# Minibinder design against a Streptomyces sigma-70 region 4 domain-containing protein

Target sequence: MAEERDEARAEADRVLAAVRAALRGLEAIPDAVVRARAAGLVLREWAGEKTLPKEIRQQAVDTLHEGGMDFPEIGEAIGTDRSRAWRIWKGMS

Starting binder, a 71-residue minibinder: QTAEEIAEKHARQFRRRVQEIYRESQRRRLSEDETARKIVEPLKEQVREIMPAFAELREQERRQREQQQQQ

The predicted pose of the binder on its target:
Amino acid sequence: MAEERDEARAEADRVLAAVRAALRGLEAIPDAVVRARAAGLVLREWAGEKTLPKEIRQQAVDTLHEGGMDFPEIGEAIGTDRSRAWRIWKGMS
Amino acid sequence: QTAEEIAEKHARQFRRRVQEIYRESQRRRLSEDETARKIVEPLKEQVREIMPAFAELREQERRQREQQQQQ
Repeated sequence: MAEERDEARAEADRVLAAVRAALRGLEAIPDAVVRARAAGLVLREWAGEKTLPKEIRQQAVDTLHEGGMDFPEIGEAIGTDRSRAWRIWKGMS
Repeated sequence: QTAEEIAEKHARQFRRRVQEIYRESQRRRLSEDETARKIVEPLKEQVREIMPAFAELREQERRQREQQQQQ
């Protein structure tokens, strides 16, 4: 019984790692606006792993901000508002 | 290791597909929203393929373990 629980845990960890590897493919999107929108779609439409899509979206927003966009501009570009863009940038979303 | 190899193969294939979709979307002047949607749909399909492949590999490993015990 303990061995069966350890096996099930290991399988779940492998499945999670595989899902994360697939999600990291979104990092290959060259345009930060497209990348943020793609990560947002995953977050909106998926019931599963949300930590990595949130991180990808935050990193894309950070790229837009470092490139000179302010939060009203970022919000409009990624399909949300200024307040939510700011929360995403801070890691609060 | 075989589950991780499968995941890495799918990730490489998806990254190449992302580049293809992005280039085609640029040629067609698709919106950023439509481009994002065209990229996410194959990702959904790829995740679905990963889940059955892991179940199959675990069953294969179980059968191999049983064969070793019979020897």

The site on this RNA polymerase sigma-70 region 4 domain-containing protein was mostly helical. It ran from target E11 and R14 along an alanine-rich stretch (V15 to A28), through a loop (I29 to D31), and on to V34, R37, A38, L41, V42, E45 and W46, with L52 and I56 beyond. All structures and changes in binding described here were computed, not measured.

Mutations are always in the binder. Each design was built on the working design, meaning the best so far, and compared with it.

## The two binder helices

Design 1 introduced A7->K, E32->A and M51->F, and predicted affinity improved. The starting binder had no reliable placement on the target, but this one docked. On helix 1, K7 lay across target A17, A18 and A21, a surface suited to the hydrocarbon stem of lysine. On helix 2, A32 sat against target V34, and F51 met the hydrophobic target residues V15, L52 and I56. With no earlier contacts to compare, the gain could not be assigned to any one mutation. This became the working design.

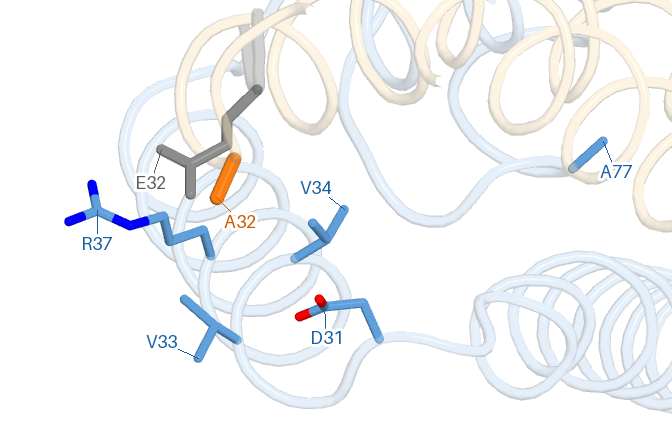
E32->A near target D31, V33, V34 and R37, with the old side chain in gray, the new one in orange and target residues in blue. The close-ups each come from a single predicted structure, whose polar contacts are dashed; some don't hold up in repeat predictions, and the text doesn't count them.

In design 2, predicted affinity after F14->Y, A32->P and A36->Y fell sharply, and the binder lost its defined pose. F14 had rested on target A22, G25 and L26, A32 on target V34, and A36 on target R37 and A38. A hydroxyl on a nonpolar patch, a proline in a helix and a large ring in an alanine's space were all plausible causes. None was kept.

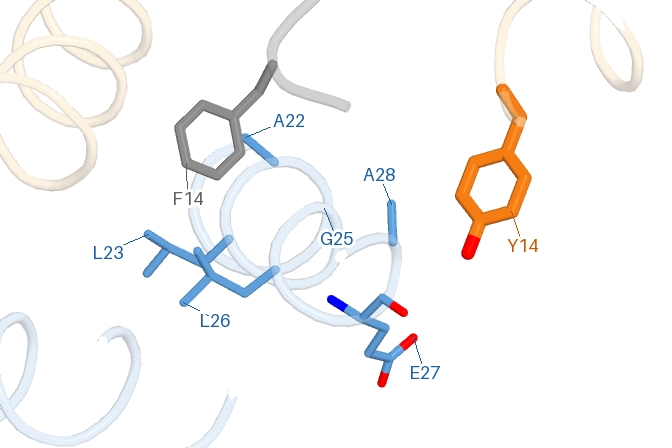
F14->Y near target A22, G25 and L26, with the variant laid onto the earlier design's pose.

Design 3 carried V40->F and P42->A, and the computed binding call was a large improvement. V40 had touched target A38, L41 and V42. The phenylalanine gave up A38 but reached target E45 and W46, putting its ring against the tryptophan. Position 42 had no lasting contact either way, though removing proline may have steadied helix 2. Binder L43 gained target A22 and L26, while binder F14, R15 and Y22 lost contact with target A22, A28 and I29, respectively. Both mutations entered the working design.

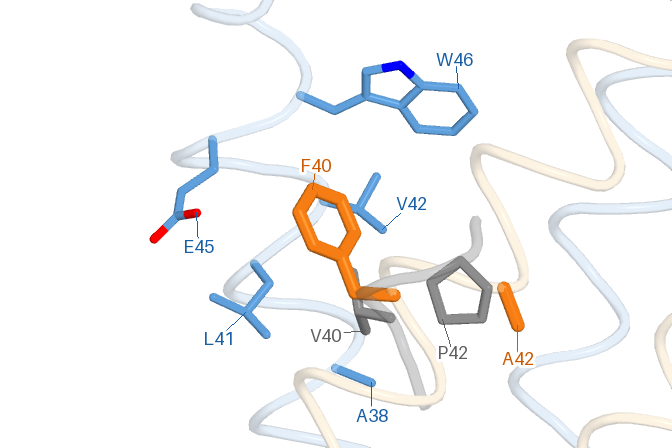
V40->F and P42->A, shown with target A38, L41, V42, E45 and W46.

## Charged positions and the target loop

In design 4, R37->W with R58->F made no real difference to predicted binding. The two arginines had formed salt bridges with target E45 and E11, respectively. Both bridges went, but W37 still leaned on target L41, F58 spread over target E11, R14 and V15, and binder E61 paired with target R14. The new contacts may have offset the lost ones. The working design kept its arginines.

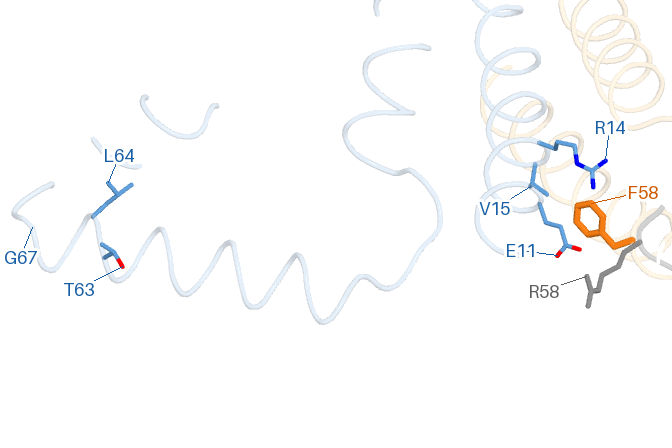
R58->F beside target E11, R14 and V15.

Design 5, with R15->H and T35->R, was expected to bind less tightly than the working design. Binder R15 had only grazed target G25 and A28, whereas histidine settled against A28. Position 35 touched target V34 as either residue, and binder Y22 regained target I29. These contacts did not explain the decline, and both mutations were dropped.

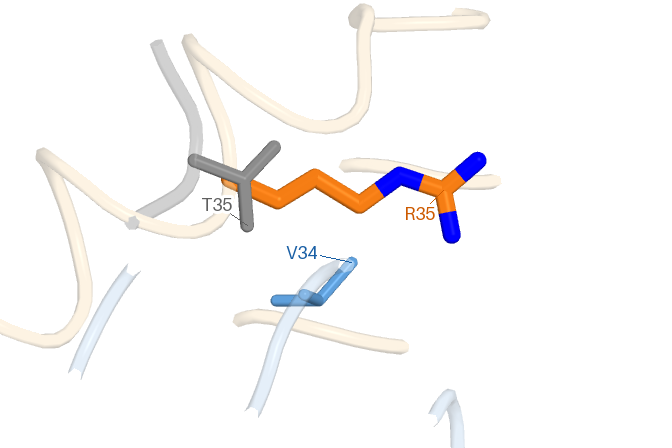
T35->R next to target V34.

Design 6 tested Y22->W, A36->I and R65->W, and modelled affinity worsened. W22 added target I29 and V34 to the tyrosine's contacts with target P30 and D31. I36 added target V34 and L41 to the alanine's R37 and A38, while W65 lost the arginine's faint contact with target E7. Elsewhere, binder T35 left target V34, and binder L43 traded target A22 and L26 for V42. The extra bulk may have shifted helix 2 out of its fit. The working design stayed as it was.

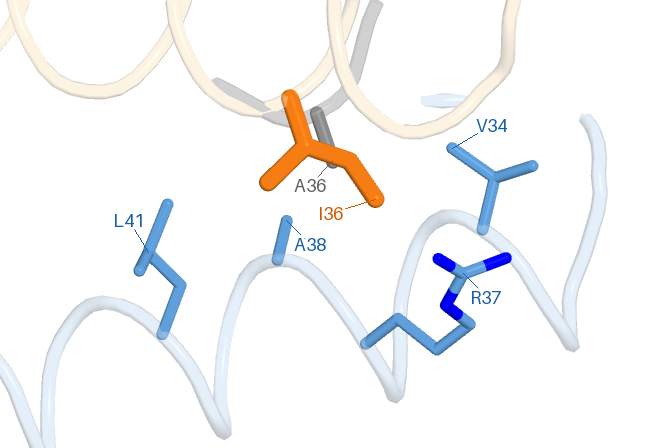
A36->I among target V34, R37, A38 and L41.

## The central hydrophobic face and its edges

In design 7, affinity after K7->P and L43->Y was predicted to be greatly reduced. Of the lysine's partners, target A17, A18 and A21, proline kept only A18, and it may also have distorted helix 1. L43 had nestled among target A22, L23, L26 and W46. Tyrosine lost L26 and made a hydrogen bond to the backbone of target V19, while binder F54 came away from target A18. A larger, more polar side chain may have suited this nonpolar spot poorly despite the new bond. Neither mutation was retained.

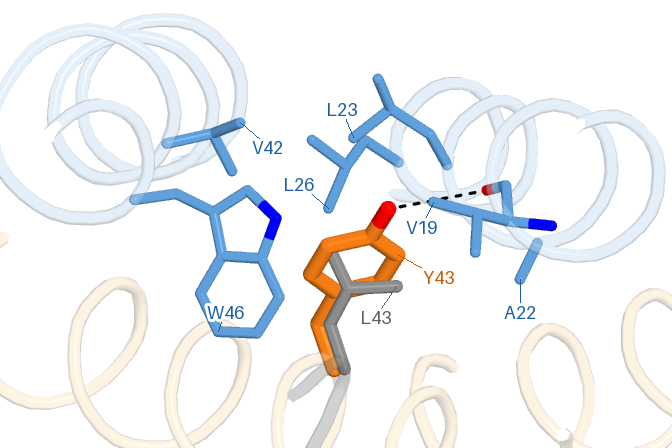
L43->Y among target V19, A22, L23, L26, V42 and W46.

For design 8, with K9->R and P52->E, the computed call was better binding. Neither new side chain held a contact with the target. The proline's light touch on target Q59 disappeared, as did the contact between binder L43 and target L26, so contacts did not account for the gain. Replacing another proline may have regularized helix 2, although that mutation was not tested alone. Both were carried into the working design.

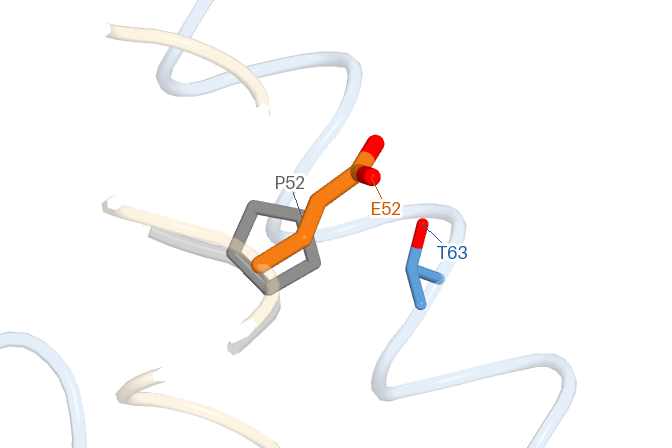
P52->E with target T63, showing the old binder laid onto the new pose.

In design 9, Q19->L and F40->L made predicted binding weaker. Glutamine had just brushed target A28, and L19 rested on target A28 and P30, but neighboring binder V18 lost its own hold on A28. L40 kept target V42 and no longer reached target L41, E45 or W46. The reduced coverage may have contributed, though the two mutations could not be separated. Both were discarded.

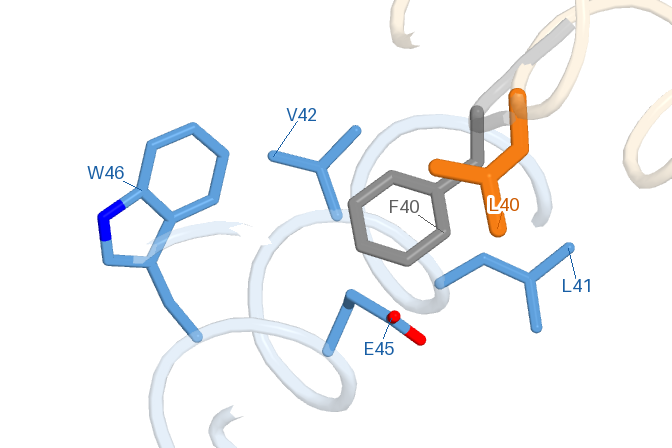
F40->L facing target L41, V42, E45 and W46.

Design 10, bearing A36->E, F40->I and E52->H, was expected to bind far less tightly than the working design. E36 formed a salt bridge with target R37 and traded target A38 for L41. I40 kept target L41, V42 and E45 but missed W46, and position 52 stayed clear of the target. Binder Q19, L43 and E61 gained contacts, while binder V18, T35 and R37 lost them. The new charge pairing apparently could not make up for the rearranged packing, and nothing was carried forward.

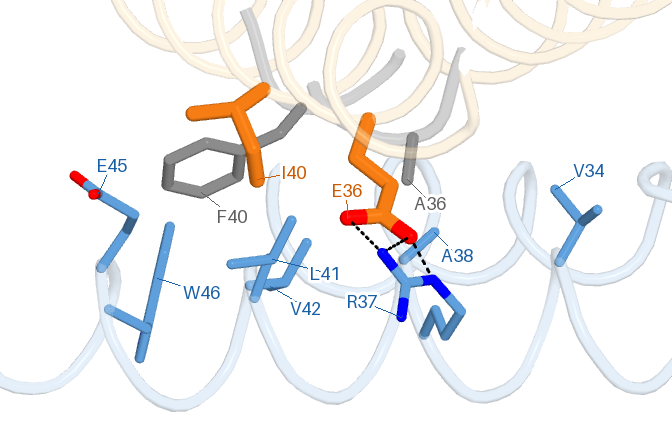
F40->I and A36->E along target R37, A38, L41, V42, E45 and W46.

Design 11 introduced I50->F and A55->L, and predicted affinity dropped steeply. I50 had fitted against target A18 and V19, whereas the ring lay on target V15 and A18. L55 reached target Q59, which alanine had not. Meanwhile binder V47, F51 and F54 lost target V19, V15 and A18, respectively, suggesting that the larger side chains had pried this part of helix 2 away. The mutations were set aside.

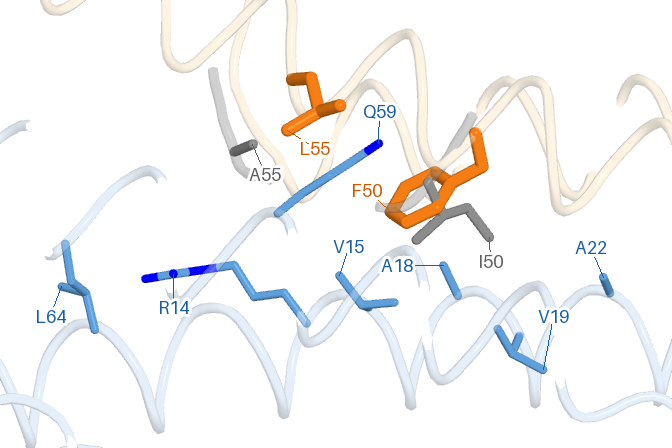
I50->F and A55->L, shown with target V15, A18, V19 and Q59.

In design 12, modelled affinity after D33->E and K44->R was essentially unchanged. Both mutations preserved charge, yet E33 only skimmed target R37, where aspartate had made a salt bridge, and R44 lost the lysine's contact with target W46. Neither interaction appeared essential. The working design kept D33 and K44.

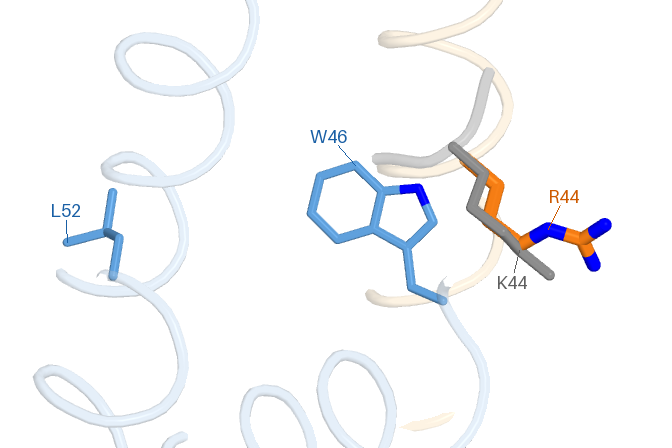
K44->R near target W46 and L52.

## Helix 1 and its partners on helix 2

Design 13 paired V18->Y with V47->M, and the computed call was much weaker binding. Y18 kept the valine's contacts with target A28 and I29, added target G25 and formed a hydrogen bond to the A28 backbone. M47 touched target V19 and W46, as valine had, and binder D33 added packing against target R37. The contacts offered no clear reason for the loss, though crowding by the larger residues was possible. Both valines stayed.

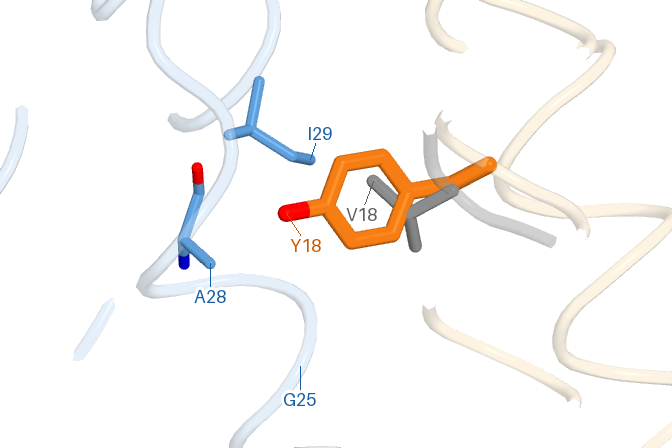
V18->Y against target G25, A28 and I29.

In design 14, K7->I, R37->F and L43->K made predicted binding far weaker, leaving no dependable pose. K7 had covered target A17, A18 and A21, and binder R37 had touched target L41 and paired with target E45. Since an aromatic residue at binder position 37 had been tolerated in design 4, suspicion fell more on the other two mutations. Lysine at 43 in particular would put a charge where leucine had met nonpolar target A22 and L23. None was adopted.

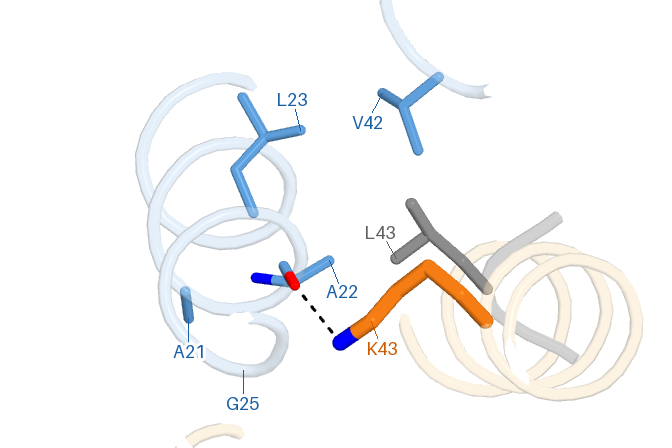
L43->K near target A21, A22, L23 and V42.

Design 15, with K7->V and E59->V, was expected to bind much more weakly than the working design. V7 touched target A18 but fell short of A17 and A21. Position 59 had no stable contact before or after. Binder I50 lost target V19, and binder D33 added packing against target R37. Valine's short reach and modest helix propensity may both have mattered. The working design was left unchanged.

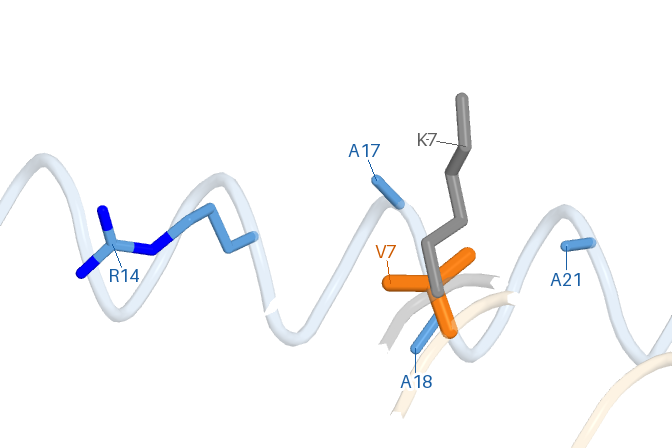
K7->V over target R14, A17, A18 and A21.

Design 16 combined K7->E, F40->L and F51->K, and predicted affinity was roughly maintained. Binder E7 lost target A17 but still lay on target A18 and A21, hinting that shape mattered more than charge there. L40 held target V42 and E45 without L41 or W46. K51 only grazed target V15, where phenylalanine had engaged V15 and I56. Binder L43 gained target V42, and binder V18 lost target A28. The contacts did not explain why these losses were tolerated, but neither phenylalanine was indispensable in this combination. The mutations were not kept.

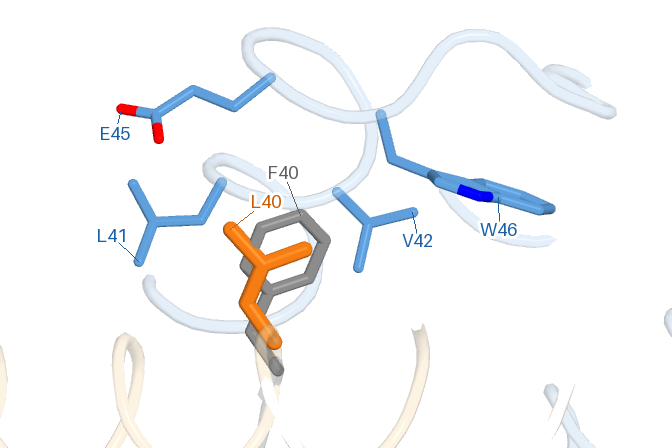
F40->L, shown with target L41, V42, E45 and W46.

## The whole interface

Design 8 was the best overall, with a confidently modelled interface and far better predicted binding than the starting binder. It carried A7->K, K9->R, E32->A, V40->F, P42->A, M51->F and P52->E.

Its sequence: QTAEEIKERHARQFRRRVQEIYRESQRRRLSADETARKIFEALKEQVREIFEAFAELREQERRQREQQQQQ

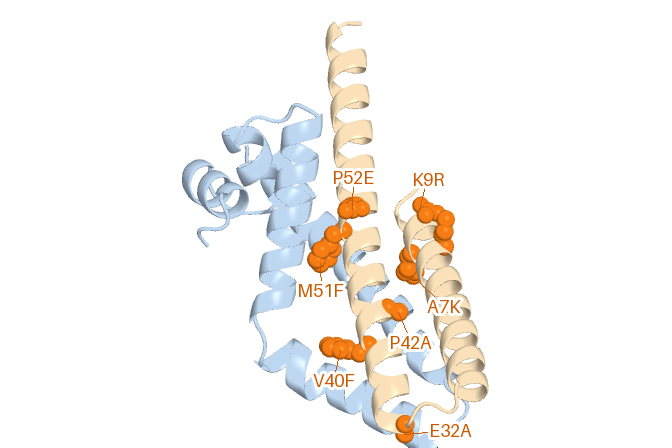
The final complex, with the target in pale blue, the binder in pale orange and side chains that differ from the start as orange spheres.

The predictions favored two helices presenting a closely fitted, largely nonpolar face. Mutations were always tested in groups, so preferences at single positions remain inferences. On binder helix 1, the favored residues were a long side chain at 7, lysine or possibly glutamate, over the target's alanines, F14 over target A22, G25 and L26, and V18 and Y22 around target A28 to D31.

On binder helix 2, the models favored a small residue at 36, leucine at 43 against target A22 and L23, and compact V47 and I50 against target V19. Phenylalanine was the best-supported choice at 40, where it reached target W46, although leucine was tolerated in one combination. Binder F51 and F54 covered the area around target V15, with 51 appearing less strict. The salt bridges from binder D33, R37 and R58 to target R37, E45 and E11 looked replaceable.

The predictions argued against prolines within the helices, β-branched residues at 7, polar or charged residues at 43, and added bulk at 18, 36, 47 or 50. New contacts and hydrogen bonds often accompanied weaker predicted binding, so the modelled target favored a preserved fit across both helices over a larger footprint at any one position.